Engineer: The target is preprotein translocase subunit SecA from Rummeliibacillus.

Target sequence: MYTVHFLDGKDIVLSQLLRQLPKVGDDLRIKGRKGKVLEIIYNNEKSVNVNVHFEEKKKAPVVAVQFGKKKK

Starting antibody Fv, numbered sequentially along each chain: VH: QVQLVQSGAEVKKPGASVKVSCKASGYTFTDSSINWMRQAPGQGLEWMGWINALVKPTTYADKFQGRVTFTLDTSISTAYMELSRLRSDDTAVYYCARRELIITPSGYELDIWGQGTLVTVSS VL: DVVMTQSPLSLPVTLGQPASISCRSSQSLVSIDGKSRLHWYLQKPGQSPQLLIYLASNRASGVPDRFSGSGSGTDFTLKISRVEAEDVGVYYCMQRLTLKLTFGQGTKLEIK

Co-folded model of the target and the binder:
């Protein structure tokens, strides 16, 4: 399990516990915004920052991060 | 041995364009980004922007927006920087430098630099 | 944009004496992990910049232990405990908290 912080610049837009890390270049959607993974920065072996490039903000349905399968 | 090798010195007239190449070897080119810097004679380092193969958009420093273009040719592991509408104050050494896209806790920032390319703009 | 301010800009030092260079940022450089994303580079005469210190305080491979970095947040210091002739050059701090990089103005270290 990884603690994953999804960033827009220096701002955290979402933090989640995930079994699998995102990959550079992956497409994702967070809170209705489409984004693409830019960089993956390991803070330690269990904590990761993921820099995301988000598309222009629009009014969109609320959605969770969709990255592979999750297990709670 | 990881290295970045840049194209040779250029002499240009005002109003022209220059295209500097930066060829990578010793690593998987698409696993990293290329950052471009310049340094005018006797001056400090100035970041121009960066590019990578996997993600749009390319980021340009505000000062160069509209005059600089970064491109890649991944088939030959080469990055390019093209600066247009050259002025005499664009005379500088231009550098490329590598940054990994997956950074470990002991990872470095801009650890591999090209040798620099002198661009001279004179009438 | 994050502005990086170095002082002094010129640093004449006697061989064997300590040297200290300050770098200040216009915003905190602390990441979520508590580390400051601040790096130091040395550009020796006629050479490309080379990494000295990463993440405020970690020496890059091959860098002598007379170089040390300290500080957090907005205030950072590079120290050389005993300056040697090979330390001559221009020192830059650089921030990478944001995707846009910014450098300090540079500090030219010279032997007087």
């Amino acid at each position: 399990m990884y603690t994953v912080h999804f960033l827009d610049g220096k701002d955290i837009v979402l933090s989640q516990l995930l079994r699998q890390l995102p990959k550079v270049g992956d497409d994702l959607r967070i809170k209705g915004r489409k984004g693409k993974v830019l960089e993956i920065i390991y803070n330690n072996e269990k904590s990761v920052n993921v820099n995301v490039h988000f598309e222009e903000k629009k009014k969109a349905p609320v959605v969770a991060v969709q990255f592979g399968k999750k297990k709670k | 041995q990881v290295q970045l090798v840049q194209s040779g010195a250029e002499v240009k007239k005002p109003g022209a364009s220059v295209k500097v190449s930066c060829k990578a070897s010793g690593y998987t080119f698409t696993d990293s980004s290329i950052n471009w810097m310049r340094q005018a004679p006797g001056q400090g380092l100035e970041w121009m922007g960066w590019i990578n193969a996997l993600v749009k958009p390319t980021t340009y420093a505000d000062k160069f927006q509209g005059r600089v273009t970064f491109t890649l040719d991944t088939s030959i592991s080469t990055a390019y920087m093209e600066l247009s509408r050259l002025r005499s104050d664009d005379t500088a050494v231009y550098y490329c430098a590598r940054r990994e896209l997956i950074i470990t806790p002991s990872g470095y920032e801009l650890d591999i630099w090209g040798q620099g390319t002198l661009v001279t703009v004179s009438s | 944009d994050v502005v990086m301010t170095q002082s002094p800009l010129s640093l004449p030092v006697t061989l064997g004496q300590p040297a200290s260079i300050s770098c200040r940022s216009s915003q905190s450089l602390v990441s979520i992990d508590g580390k400051s994303r601040l790096h130091w580079y040395l550009q020796k005469p006629g050479q490309s910049p080379q990494l000295l210190i990463y993440l405020a305080s970690n020496r890059a491979s091959g860098v002598p232990d007379r170089f040390s970095g300290s500080g957090s947040g907005t205030d950072f210091t590079l120290k050389i405990s005993r300056v040697e002739a090979e330390d001559v050059g221009v020192y830059y701090c650089m921030q990478r908290l944001t995707l846009k990089l910014t450098f300090g103005q540079g500090t030219k270290l010279e032997i007087k």

Analyst: All structures and binding effects here are computed estimates, with no experimental test behind them.

Engineer: Any binding penalty from VH R99I?

Analyst: None; it's a large predicted bonus, and this design becomes the parent sequence. In CDR-H3, Arg99 forms a salt bridge with target Glu39, which isoleucine only grazes. Around it, VH Asn52 gains a hydrogen bond to the backbone of target Leu38, VH Pro57 shifts from target His53 to Leu38, and VH Ile103 meets Glu39, while VH Val55 leaves Leu38. The shorter side chain may let the loops settle in a way that outweighs the lost bridge.

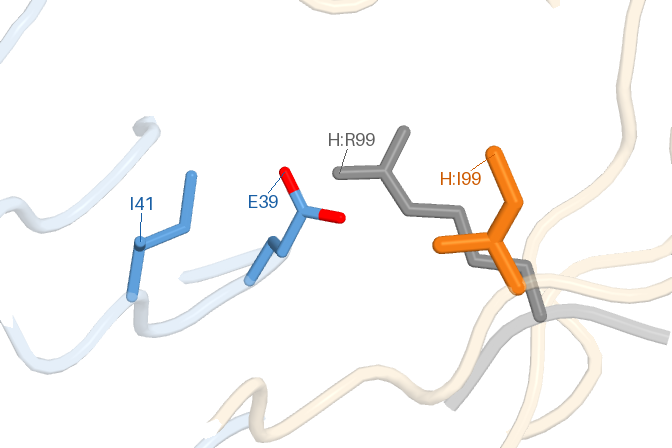
VH R99I near target Glu39 and Ile41, with the old side chain gray, the new one orange and target residues blue. In every panel, a dashed line is a polar contact in that particular model; the description keeps to bonds found in a majority of the models.

Engineer: What is the expected binding outcome of VL I32L?

Analyst: Probably diminished binding. Either isomer rests against target His5 and Ile12, but the neighboring CDR-L1 residue, Ser31, loses its hydrogen bond to target Asn49. Moving the side chain's branch point may nudge the loop.

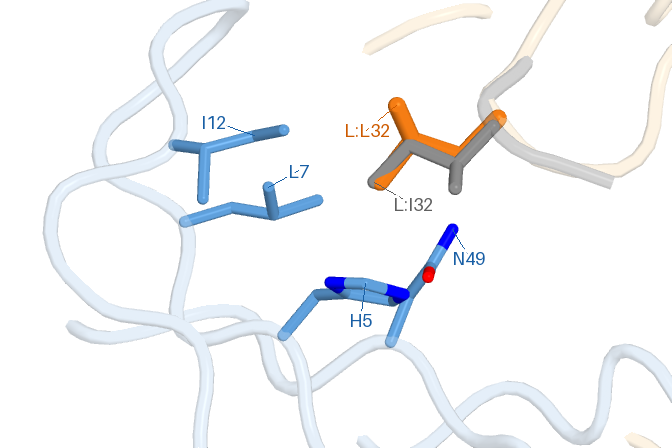
VL I32L with target His5, Leu7, Ile12 and Asn49.

Engineer: What's the likely effect of VH E100P/VL Q27S?

Analyst: Likely a gain in binding, so both swaps join the parent sequence. Before and after, VH position 100 only brushes target Glu39, as VL position 27 does target Lys10. VH Ile103 loses its Glu39 contact. Proline might stiffen CDR-H3 or relieve charge repulsion, but neither swap can be credited separately.

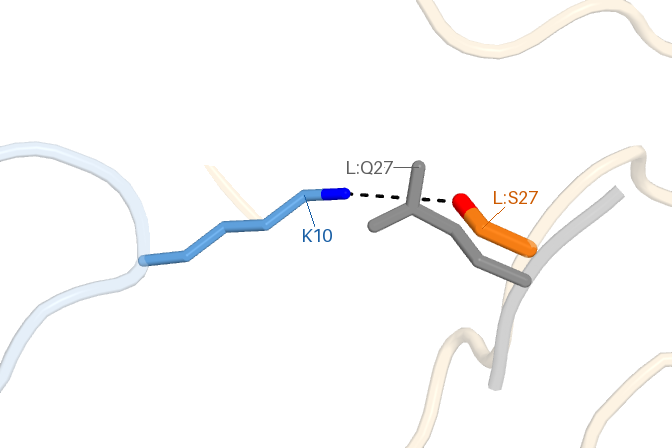
VL Q27S beside target Lys10.

Engineer: Would the antibody bind better or worse after VL L99F?

Analyst: Much worse, by the prediction. This CDR-L3 leucine nestles against target Leu38, Glu39 and Asn51, whereas phenylalanine only skims the first two. A flat, rigid ring seems a poor fit there.

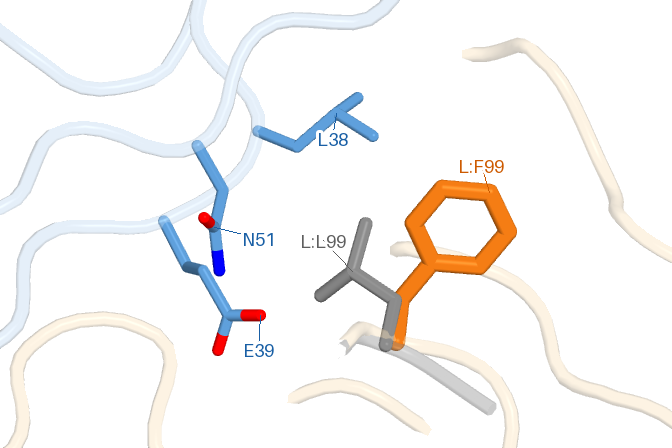
VL L99F with target Leu38, Glu39 and Asn51.

Engineer: Is the VL R37Q design worse at binding than the parent sequence?

Analyst: Yes, it's predicted to be far worse. Arg37 in CDR-L1 lies against target Ile41, while glutamine finds no lasting contact. VL Ser31 also loses its bond to target Asn49, and VL Leu99 its contact with target Glu39. Arginine's reach probably matters, since a long charged side chain can also supply packing surface.

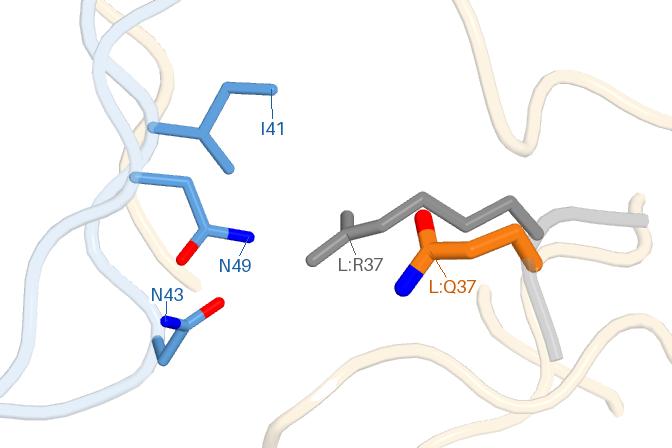
VL R37Q with target Ile41, Asn43 and Asn49.

Engineer: Any binding penalty from VL L99Y?

Analyst: Yes, a large predicted penalty. Tyrosine keeps leucine's contact with target Leu38 but gives up Glu39 and Asn51. As with phenylalanine, the ring's shape appears to be the problem.

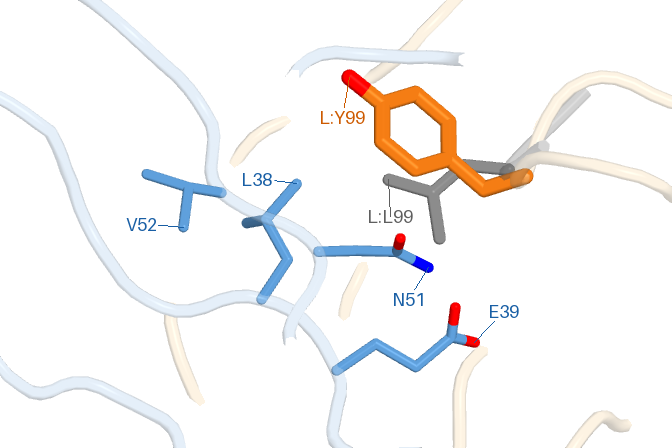
VL L99Y with target Leu38, Glu39, Asn51 and Val52.

Engineer: What is the expected outcome of VH P105I?

Analyst: Probably weaker binding. Pro105 in CDR-H3 leans on target Tyr42, and isoleucine meets target Asn44 and Glu45 instead. Those polar neighbors may be poor compensation for a proline against an aromatic ring, and the loop also loses a backbone restraint.

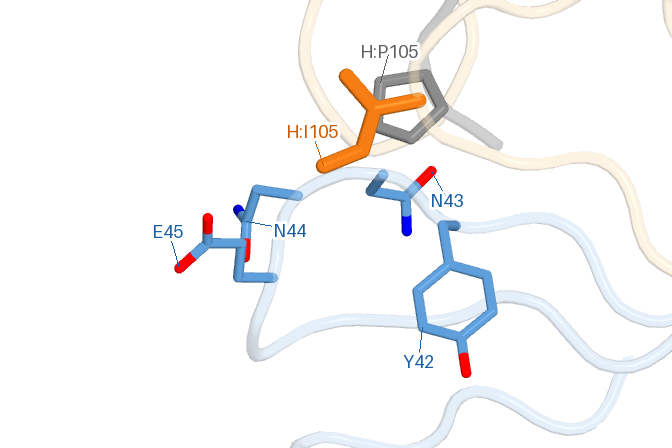
VH P105I with target Tyr42, Asn43, Asn44 and Glu45.

Engineer: What's the likely effect of VH P57I?

Analyst: Likely a gain in binding, and the swap is carried forward. In the parent sequence, this CDR-H2 proline touches target Leu38. Isoleucine holds that contact and reaches target His53 too, so it plausibly covers more of the strand surface.

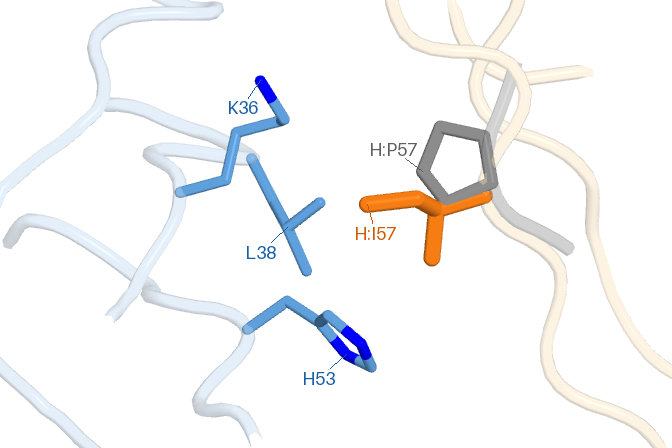
VH P57I with target Lys36, Leu38 and His53.

Engineer: Would binding be better or worse after VH K56G?

Analyst: Neither, it's expected to be similar, and the parent sequence stays. Neither lysine nor glycine makes a persistent target contact from this CDR-H2 position, which may explain the tolerance.

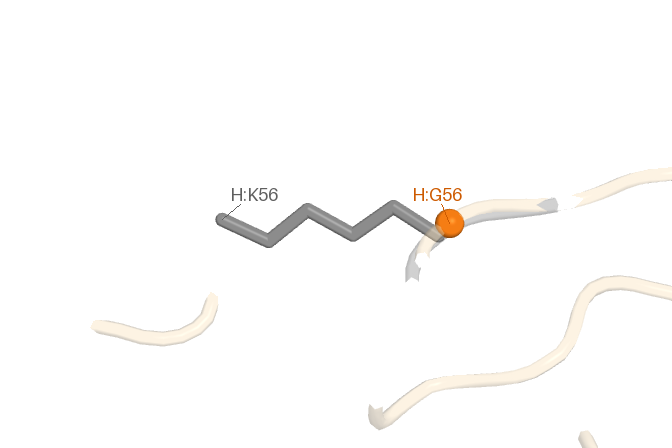
VH K56G, with no target residue close enough to draw.

Engineer: Is the VH L54K design worse at binding than the parent sequence?

Analyst: No, they're predicted to be comparable, and Leu54 is retained. Both side chains contact target Val24 from CDR-H2. Lysine's hydrocarbon stem can probably stand in for leucine here.

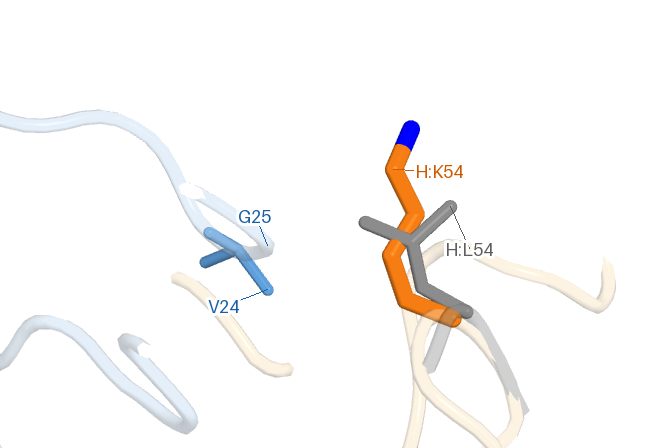
VH L54K beside target Val24 and Gly25.

Engineer: Any binding penalty from VL R37W?

Analyst: Yes, a predicted penalty. Tryptophan preserves arginine's contact with target Ile41, but VL Leu99 comes away from target Leu38. The bulky ring may reach its partner at the expense of the fit nearby.

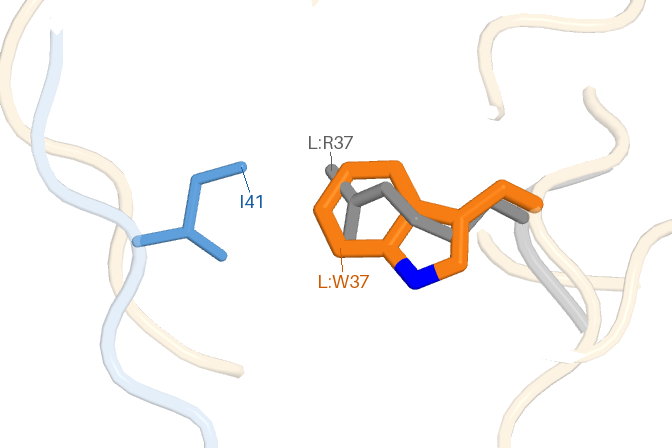
VL R37W beside target Ile41.

Engineer: What is the expected binding outcome of VH V55N/I99R?

Analyst: Probably greatly diminished binding. Asparagine keeps valine's contact with target Lys36, and arginine restores the salt bridge to target Glu39. However, VL Arg37 loses target Ile41 and VL Leu99 loses target Leu38. The earlier R99I result points toward arginine as a cause, though V55N may contribute.

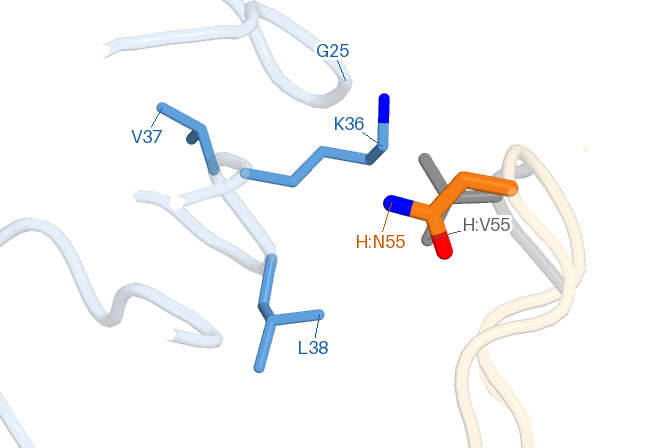
VH V55N with target Gly25, Lys36, Val37 and Leu38.

Engineer: What's the likely effect of VH L101Q/VL L99Y?

Analyst: Likely a large loss in binding. In CDR-H3, glutamine retains leucine's contact with target Val24 and its backbone hydrogen bond to target Ile40. The VL tyrosine has no stable hold on the target, VL Ser31 loses target Asn49, and VL Arg37 loses target Ile41. VL L99Y is already very costly alone, so glutamine's share is unclear.

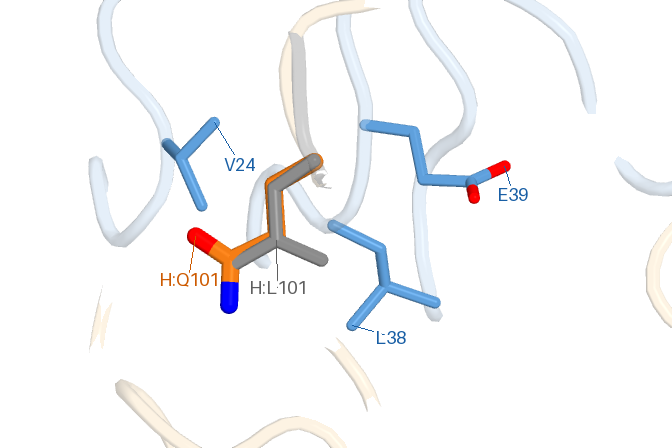
VH L101Q with target Val24, Leu38 and Glu39.

Engineer: Would the antibody bind better or worse after VL S31T?

Analyst: Neither, the prediction is similar, so serine stays. Its hydrogen bond to target Asn49 disappears, and threonine makes no lasting replacement. That suggests the bond is dispensable and doesn't by itself explain the other designs that lose it, including VL I32L.

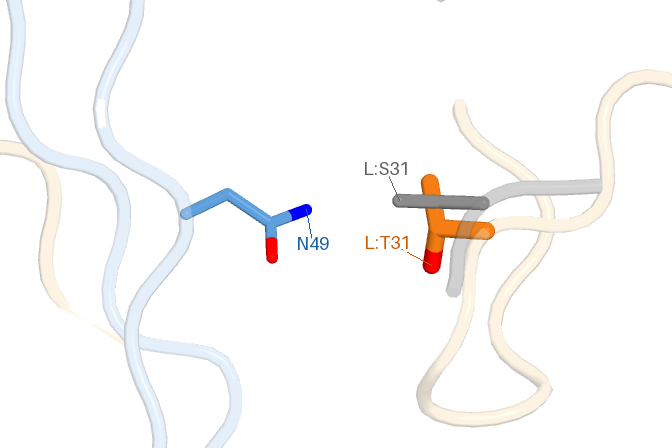
VL S31T beside target Asn49.

Engineer: Is the VH I103N design worse at binding than the parent sequence?

Analyst: Yes, worse as modeled. Both residues make backbone hydrogen bonds with target Ile40 and Tyr42 and touch target Ile41. With asparagine, though, VH Glu109 sits near the like-charged target Glu39, and VL Leu99 loses target Leu38. A polar amide is probably also a poorer partner for Ile41.

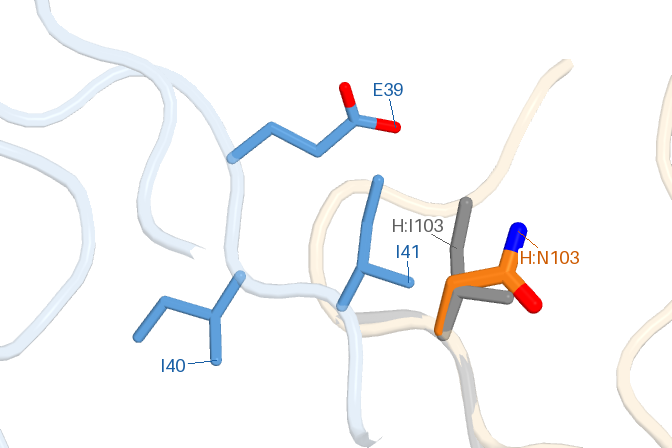
VH I103N with target Glu39, Ile40 and Ile41.

Engineer: Any binding penalty from VH N52L?

Analyst: Yes, a penalty is predicted. Asn52 in CDR-H2 hydrogen-bonds to the backbone of target Leu38. Leucine can only rest against that residue, and VH Ile57 loses its own contact there. The added nonpolar surface apparently doesn't repay those losses.

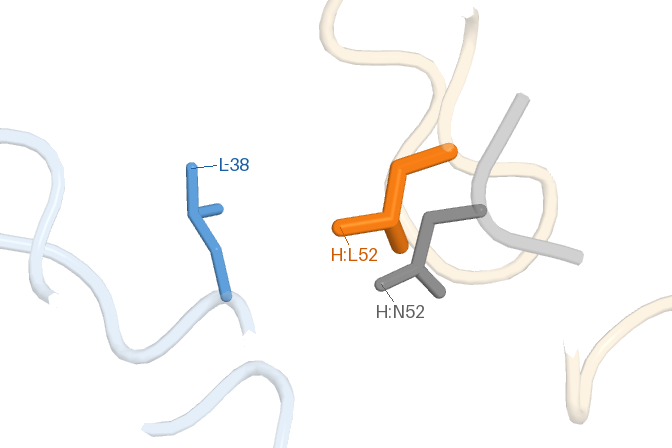
VH N52L beside target Leu38.

Engineer: What is the expected outcome of VH L101R?

Analyst: Probably much weaker binding. The contact with target Val24 and the backbone bond to target Ile40 both survive, while VL Leu99 loses target Leu38. The contacts hardly explain so large a drop, though partly burying a charge beside valine could be costly.

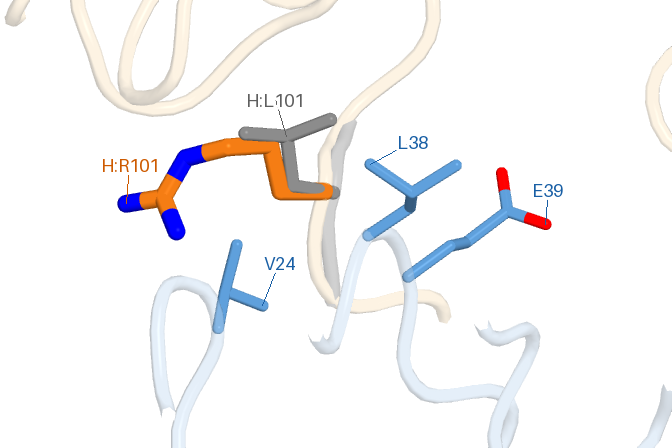
VH L101R with target Val24, Leu38 and Glu39.

Engineer: What's the likely effect of VH I103L?

Analyst: Likely no real change, and Ile103 stays. Leucine keeps the backbone bonds to target Ile40 and Tyr42 and the contact with target Ile41. Set beside the asparagine result, this suggests that nonpolar character matters more here than branching.

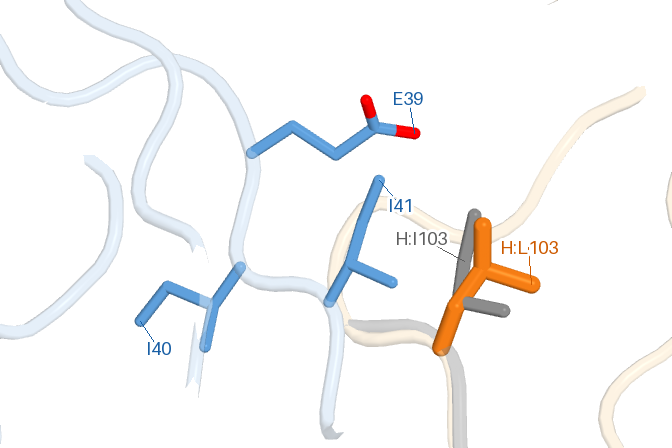
VH I103L with target Glu39, Ile40 and Ile41.

Engineer: Which design comes out best overall?

Analyst: The one carrying VH P57I/R99I/E100P and VL Q27S. It is predicted to bind far better than the start, with a confidently modeled interface.

Its sequence is: VH: QVQLVQSGAEVKKPGASVKVSCKASGYTFTDSSINWMRQAPGQGLEWMGWINALVKITTYADKFQGRVTFTLDTSISTAYMELSRLRSDDTAVYYCARIPLIITPSGYELDIWGQGTLVTVSS VL: DVVMTQSPLSLPVTLGQPASISCRSSSSLVSIDGKSRLHWYLQKPGQSPQLLIYLASNRASGVPDRFSGSGSGTDFTLKISRVEAEDVGVYYCMQRLTLKLTFGQGTKLEIK

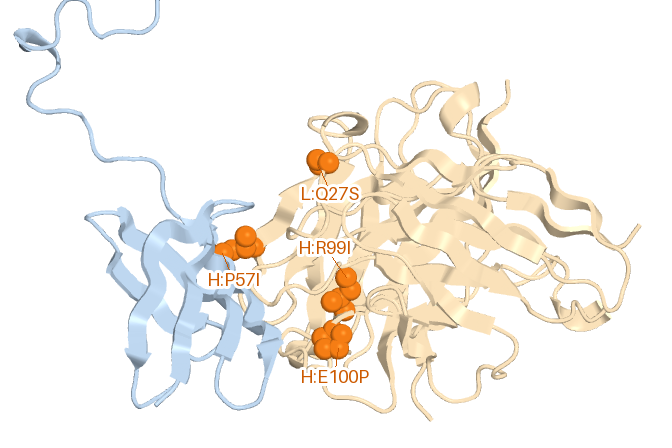
The whole final complex, with the target pale blue, the antibody pale orange and the side chains that differ from the start as orange spheres.

Engineer: What does this target want from a binder?

Analyst: The predictions favor a CDR-H3 that pairs its backbone with target Ile40 and Tyr42, supported by nonpolar side chains: VH Leu101 at target Val24, isoleucine or leucine at VH position 103 against target Ile41, and VH Pro105 at Tyr42. Isoleucine is preferred at VH position 99, while VL Arg96 supplies a salt bridge to target Glu39. VH Pro100 and VL Ser27 are favored as a pair.

Around target Leu38, they favor VH Asn52 for its hydrogen bond and the aliphatic VH Ile57 and VL Leu99 for packing. In CDR-L1, they favor the long Arg37 at target Ile41, and Ile32 at target His5 and Ile12.

VH positions 54 and 56 and VL position 31 each tolerate the swap considered. The predictions argue against aromatic rings at VL position 99, glutamine or tryptophan at VL position 37, arginine at VH positions 99 and 101, and asparagine at VH position 103.